The target was a DUF1971 domain-containing protein from an uncultured Tateyamaria species. Its binding site spanned strands, neighbouring loops and a helical segment, and the binder was a 114-residue nanobody.

Target sequence: MPATRSLPNGVEKYAESPLFAAGKVPESLQKSHSTKSGTYARLVVTAGQVQYFLVGESTRVATINVGDTFVILPMEKHFVQVTDDAEFYLEFCR

Starting nanobody: QVQLVETGGGLVQPGGSLRLSCTASGFTDEPALMTWYRQAPGKQRELVAVIIIVFDVINYTDSVRGRFTISRDNTKNMVYLQMNSLKPEDTAVYYCNVGNESSWGQGTQVTVSS

Co-folded model of the target and the binder:
């Protein structure tokens, strides 16, 4: 996993998802999927932990703790797994 | 200027069904998400269902999961909420929202009573 990922200059939040709580995370987020072309997202953890799995030739993992944010790049294939106490939401940026 | 018009509400008996529609206009870009909210008298507006368009993800609040279905028409600015197995607790004014727009439509009243 790249050590740090940040939004490019000029890319700003334009929307947020509702809060996802543990046990209520949509199954589709826990299966491999990607964002659309031209859209960045930030994963914001408010409780517990979220693991972000980057799908490619080999699967790479980032662990995201409370107070951390994680940038999801456009068209990046990924899925998430969460701890029992996890809560998070997504910020959509472009 | 995004404009939202909700239709399809009405009076139904418990166990009945309704299909709500939302026409959304005034977009300059495709929205990130589309949502349905509801507000019962004396209560705060609450989330019912969401489509996260950019991730192709759908989610529901627990009280409606398995009974309600959110959908949209990609070629039209339409969002739908199919409501089955309606209960008196579902009585509320239902609102759609597109993106995180601060402007709301007038909503559509759903009343479930025996």
């Amino acid at each position: 996993m790249p050590a740090t990922r940040s939004l490019p200059n000029g890319v700003e939040k334009y929307a947020e998802s509702p809060l996802f709580a543990a046990g209520k995370v949509p199954e589709s987020l826990q299966k491999s999927h990607s964002t659309k072309s031209g859209t960045y997202a930030r994963l914001v953890v408010t409780a517990g932990q979220v693991q972000y799995f980057l799908v490619g030739e080999s699967t790479r993992v980032a662990t995201i703790n409370v107070g951390d944010t994680f940038v999801i790049l456009p068209m990046e294939k990924h899925f998430v797994q969460v701890t029992d106490d996890a809560e998070f939401y997504l910020e959509f940026c472009r | 200027q995004v404009q939202l018009v909700e239709t399809g509400g009405g009076l139904v008996q418990p166990g009945g069904s309704l299909r709500l529609s939302c026409t959304a206009s005034g977009f300059t870009d495709e929205p990130a998400l589309m949502t349905w909210y509801r507000q019962a008298p004396g209560k705060q507006r609450e989330l019912v269902a969401v489509i996260i368009i950019v991730f192709d993800v759908i989610n529901y609040t627990d009280s409606v999961r398995g009974r309600f279905t959110i959908s949209r028409d990609n070629t039209k600015n339409m969002v739908y909420l199919q409501m089955n197995s309606l209960k008196p607790e579902d009585t509320a004014v239902y609102y759609c929202n597109v993106g995180n727009e601060s402007s709301w439509g007038q909503g559509t009243q759903v009343t479930v009573s025996s």

All structures and binding effects described here were computed, not measured. Numbering runs sequentially along each chain and follows no antibody scheme.

At the start, the nanobody's CDR2 laid I52, V54, F55 and V57 across a largely hydrophobic target surface that included F20, L29 and F92. In CDR1, D29 and E30 formed salt bridges with target R94 and K36 respectively, while N100 in CDR3 hydrogen-bonded to the backbone of target E16. Each variant was made from the best design so far, the incumbent, and compared with it.

For binding to the target, A32Y/D56Y was predicted to be highly detrimental. A32 in CDR1 had rested against target Y14 and F92, whereas D56 in CDR2 had no consistent partner. The variant could not be placed reliably on the target. Tyrosine may have crowded a space suited to alanine, although the two swaps were not separated.

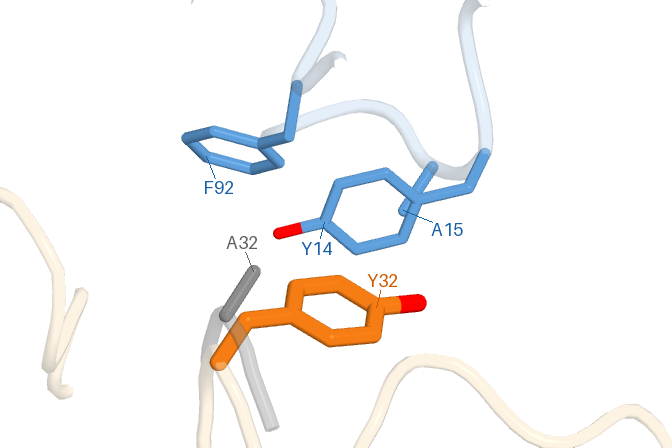
A32Y beside target Y14, A15 and F92, with the old side chain gray, the new one orange and target residues blue. In every panel, a dashed line is a polar contact in that particular model; the description keeps to bonds found in a majority of the models.

The A32I/D56T variant looked like a far worse binder than the incumbent in the prediction. Its position on the target was also uncertain. Branched isoleucine may likewise have been too bulky beside target Y14 and F92, but both variants also removed the binder's aspartate at 56, so either position could have been responsible.

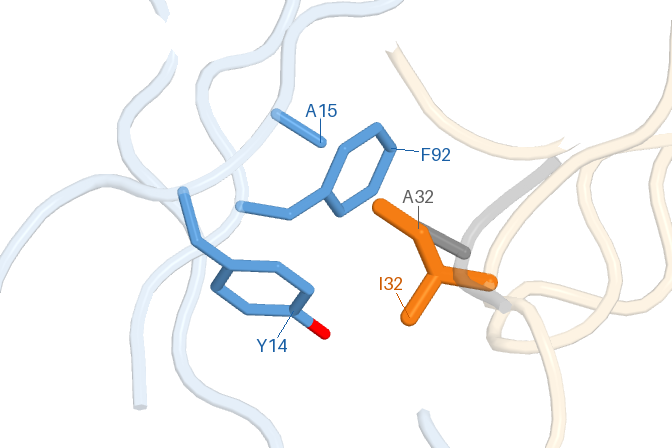
A32I beside target Y14, A15 and F92.

With L33T, affinity was expected to decrease sharply. This CDR1 leucine had only grazed the target from A15 to P18, and the variant yielded no dependable complex. Such light contacts did not explain the loss; perhaps the shorter, beta-branched threonine altered the shape of the loop.

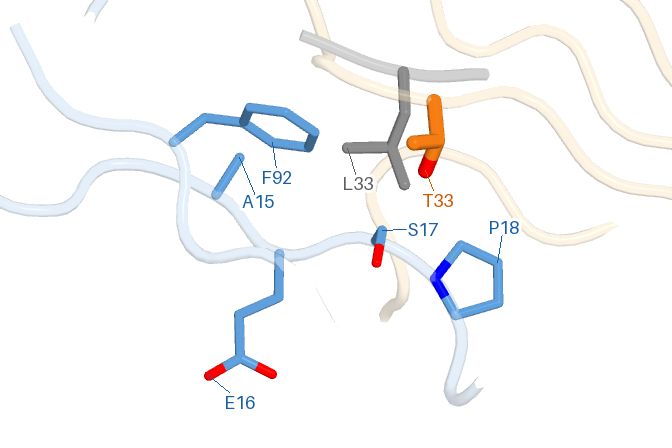
L33T near target A15, E16, S17, P18 and F92.

For the G99N variant, predicted binding improved. Glycine in CDR3 had made no lasting contact, while asparagine reached target A15. Binder L33 also settled against target E16 and F92, although binder N59, D62 and N100 lost packing on target F20, K24 and A15 respectively. Adding a side chain may have filled a gap and steadied the loop. G99N was carried forward.

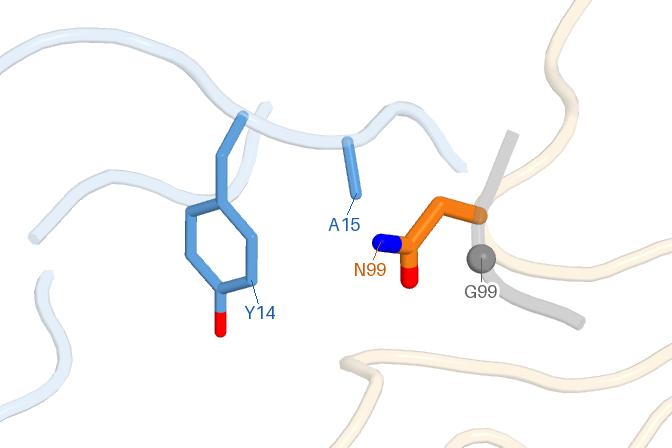
G99N beside target Y14 and A15.

In the F55P variant, the modelled bond with the target was much weaker than in the incumbent. The CDR2 phenylalanine had nestled among target L29, H33, T35, H78, L90 and F92, and no convincing bound arrangement emerged without it. Proline probably left this pocket unfilled, and its ring may have distorted the backbone.

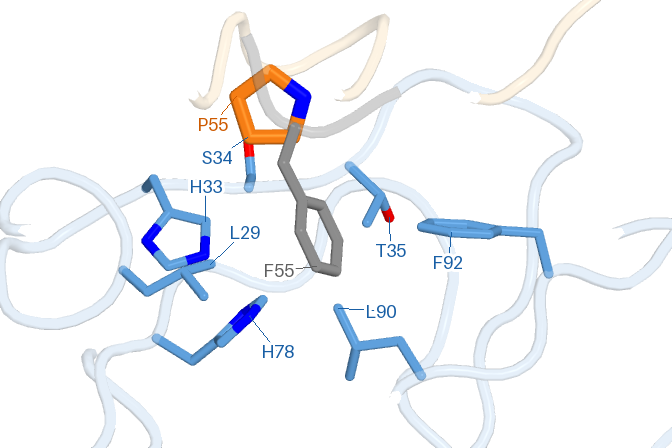
F55P among target L29, H33, S34, T35, H78, L90 and F92.

I53E was computed to be strongly detrimental to binding. This CDR2 isoleucine had merely brushed target K36. Glutamate could in principle pair with that lysine, yet the variant had no trustworthy placement. The contacts left the cause open, but a nearby opposite charge was evidently not enough.

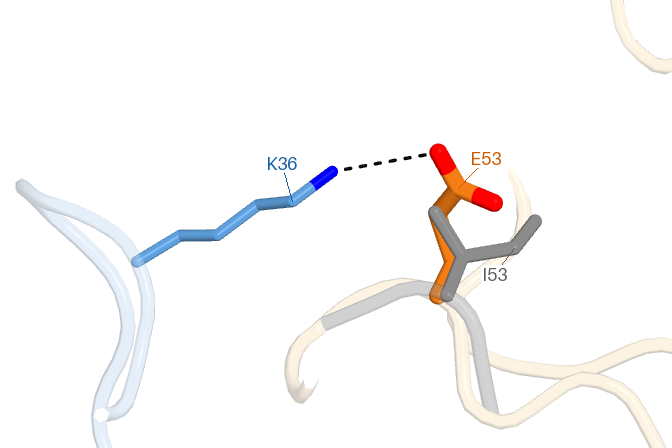
I53E near target K36.

The V54I/V57M variant looked like a worse binder when modelled. Binder I54 kept valine's packing on target T39 and F92 but lost the backbone-to-backbone hydrogen bond with K36. Binder M57 still touched target L29, but exchanged P26 and S28 for F20. Between them, F55 lost contact with target H33, suggesting that one or both larger side chains had displaced CDR2.

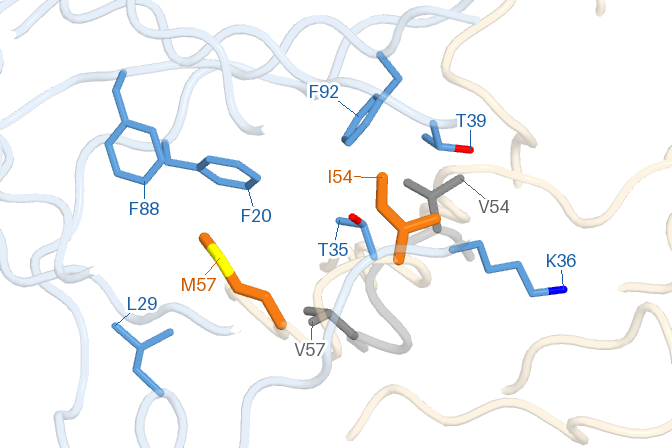
V54I/V57M with target F20, L29, T35, K36, T39, F88 and F92.

With L33Q, affinity was expected to stay about the same. Leucine's packing on target E16 and F92 gave way to a hydrogen bond to the E16 backbone and contact with S17. Binder N100 also gained a hydrogen bond to target E16. Since polar glutamine was tolerated, threonine's problem was more likely reach or shape than polarity. The incumbent kept leucine.

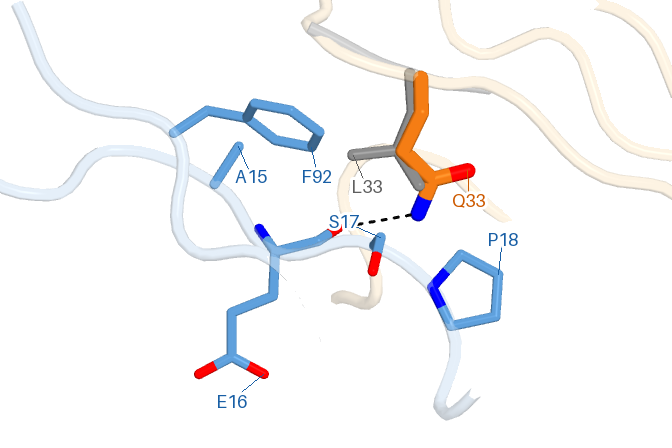
L33Q near target A15, E16, S17, P18 and F92.

For the I52W/N59D variant, predicted binding improved greatly. In CDR2, tryptophan retained isoleucine's contacts with target F20 and F92 and extended to S17. Aspartate stayed against target P26, trading asparagine's hydrogen bond to the K24 backbone for bonds to the backbone and side chain of S28. Binder I53 and N100 also gained hydrogen bonds to target K36 and S17 respectively. A broad ring plausibly suited the aromatic patch, and a carboxylate the serine's donor groups, but neither swap was tested alone. Both were carried forward.

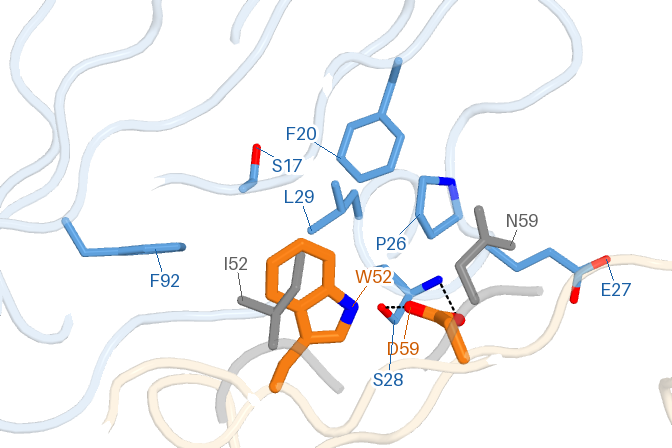
I52W/N59D with target S17, F20, P26, E27, S28, L29 and F92.

In the E30D variant, the computed bond with the target was about as strong as in the incumbent. The shorter CDR1 residue kept its backbone hydrogen bond to target R94 and gained a salt bridge with K36. However, binder D29 lost its salt bridge to target R94, and binder I53 its hydrogen bond to target K36. These changes apparently cancelled, and glutamate stayed.

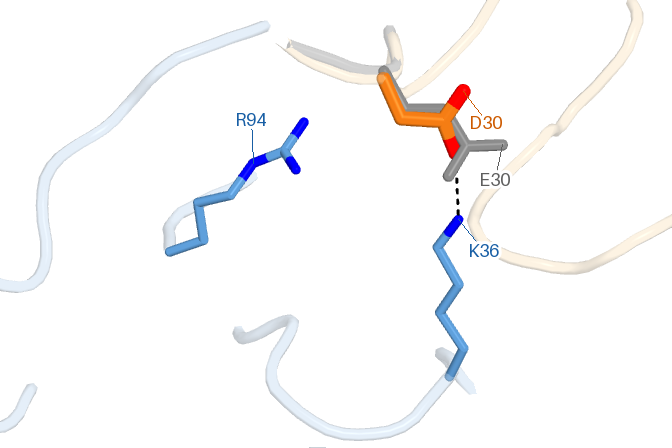
E30D with target K36 and R94.

For binding, N100L was predicted to be detrimental. Leucine lay along target E16, S17 and P18, but its side chain could not reproduce asparagine's hydrogen bond to the S17 backbone. The extra packing seemed a poor exchange for that polar contact.

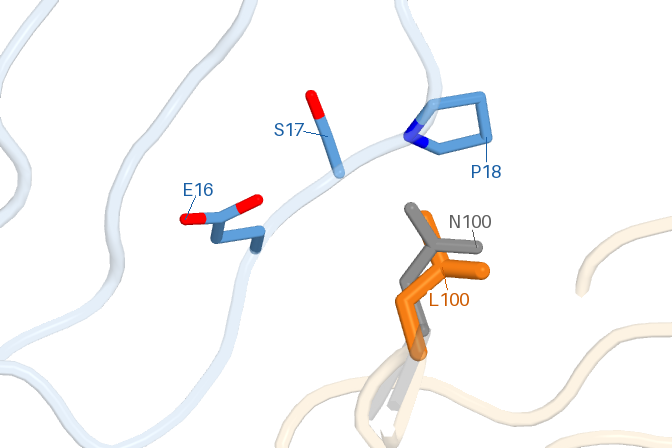
N100L beside target E16, S17 and P18.

The modelled N100F variant looked like a far worse binder than the incumbent. Phenylalanine touched target S17 and P18 and forfeited the same hydrogen bond. Binder N99 and E30 also lost backbone hydrogen bonds to target E16 and R94 respectively, and binder D62 approached the like-charged target E27. The bulky ring may have shifted the whole interface.

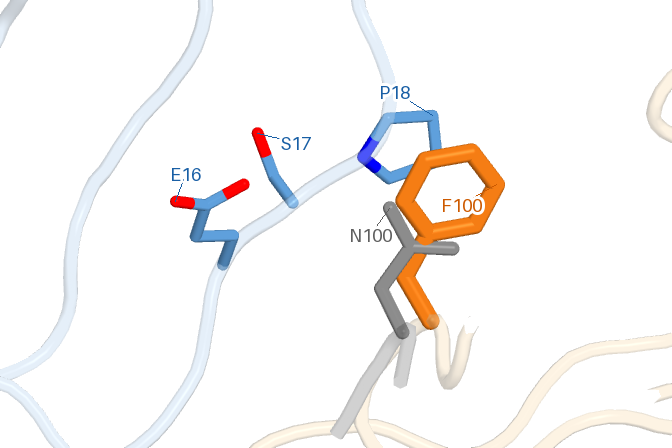
N100F beside target E16, S17 and P18.

With F55M, affinity was expected to increase. Methionine held on to target L29, H33 and T35 while giving up S34, L90 and F92, and neighbouring binder D56 gained a salt bridge with target K36. Unlike proline, a long, flexible hydrophobic chain could occupy the pocket, perhaps while letting the loop settle more favorably. F55M joined the incumbent.

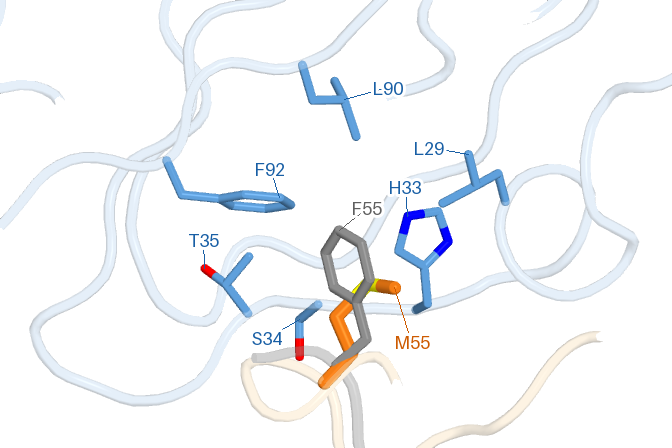
F55M among target L29, H33, S34, T35, L90 and F92.

For the L33N/N99I variant, predicted binding deteriorated severely. Binder L33 had leaned on target F92, while binder N99 had touched target A15 and paired its backbone with that of E16. No reliable complex was obtained. Asparagine may have been too short at 33, or isoleucine may have strained the backbone at 99; the effects could not be separated.

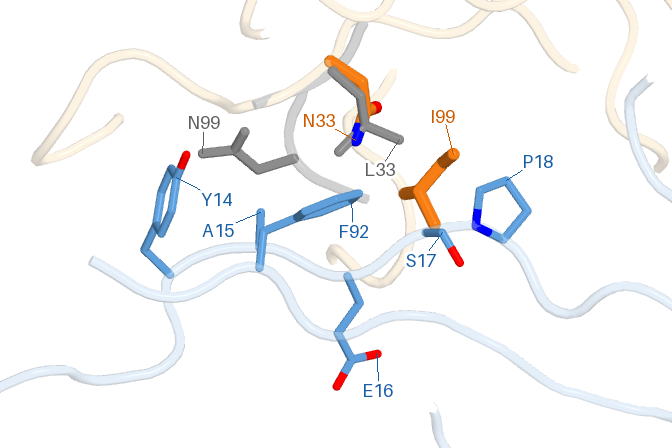
L33N/N99I laid onto the incumbent's pose, near target Y14, A15, E16, S17, P18 and F92.

When E30D was tried on the incumbent carrying M55, the modelled bond was again about as strong as without it. Aspartate preserved the backbone hydrogen bond to target R94, this time with no salt bridge to K36. A main-chain contact would plausibly be indifferent to which acid supplied it. The swap was not kept.

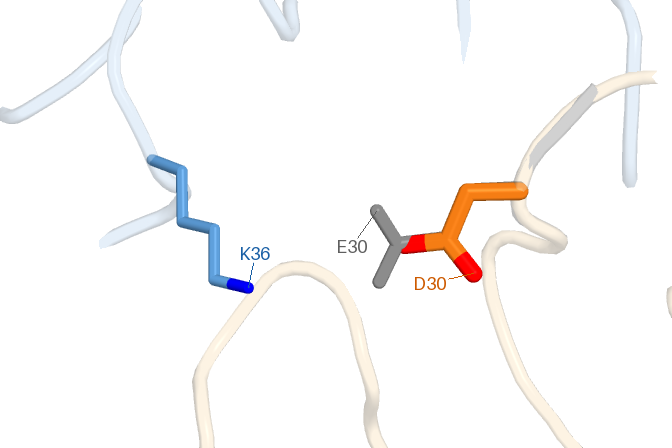
E30D near target K36.

For binding, S102D was predicted to be neutral. Neither serine nor aspartate at this CDR3 position engaged the target consistently, so the added charge presumably had nothing to act on. Serine remained.

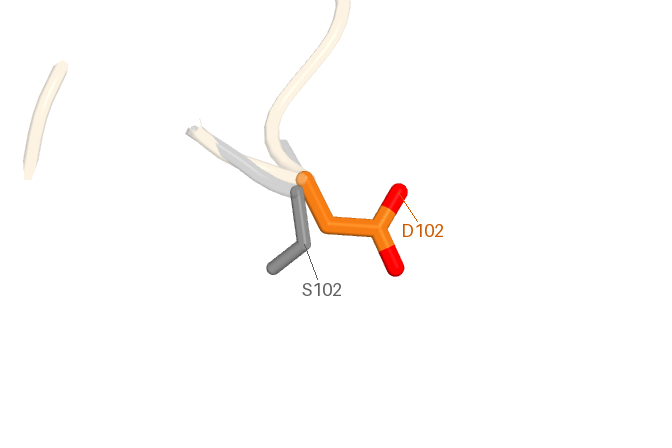
S102D, with no target residue close enough to be drawn.

The best design overall therefore carried I52W/F55M/N59D/G99N. It was predicted to bind far better than the starting nanobody, and its interface was modelled with confidence.

Final nanobody: QVQLVETGGGLVQPGGSLRLSCTASGFTDEPALMTWYRQAPGKQRELVAVIWIVMDVIDYTDSVRGRFTISRDNTKNMVYLQMNSLKPEDTAVYYCNVNNESSWGQGTQVTVSS

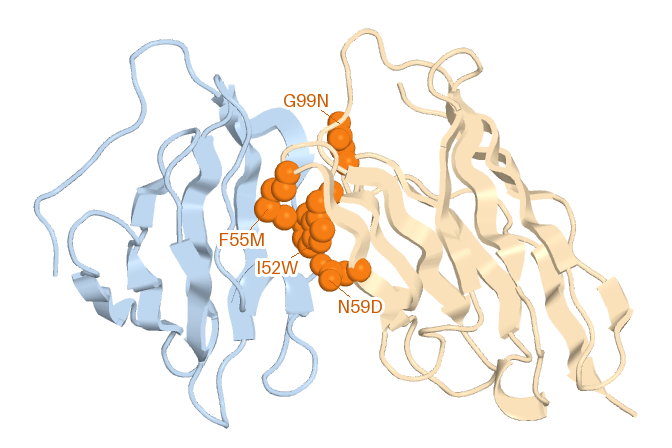
The final complex, with the target pale blue, the binder pale orange and the side chains changed from the start as orange spheres.

The predictions favored a binder built around a hydrophobic CDR2: a broad aromatic at 52 against target F20 and F92, methionine at 55 against target L29, H33 and T35, and compact valines at 54 and 57. Polar contacts surrounded this core, with binder D59 bonded to target S28, and binder D29, D56 and R65 forming salt bridges to target R94, K36 and E27 respectively. The support for W52 and D59 applied only to the pair. In CDR3, asparagines at 99 and 100 were favored, hydrogen-bonding to the target backbone at E16 and S17. In CDR1, position 33 accepted leucine or glutamine, and position 30 either acid.

The predictions argued against proline at binder position 55, glutamate at 53, threonine at 33 and large hydrophobic residues at 100. Enlarging A32 while replacing D56, enlarging V54 and V57 together, and combining L33N with N99I were also disfavored, although the blame within each pair remained unresolved.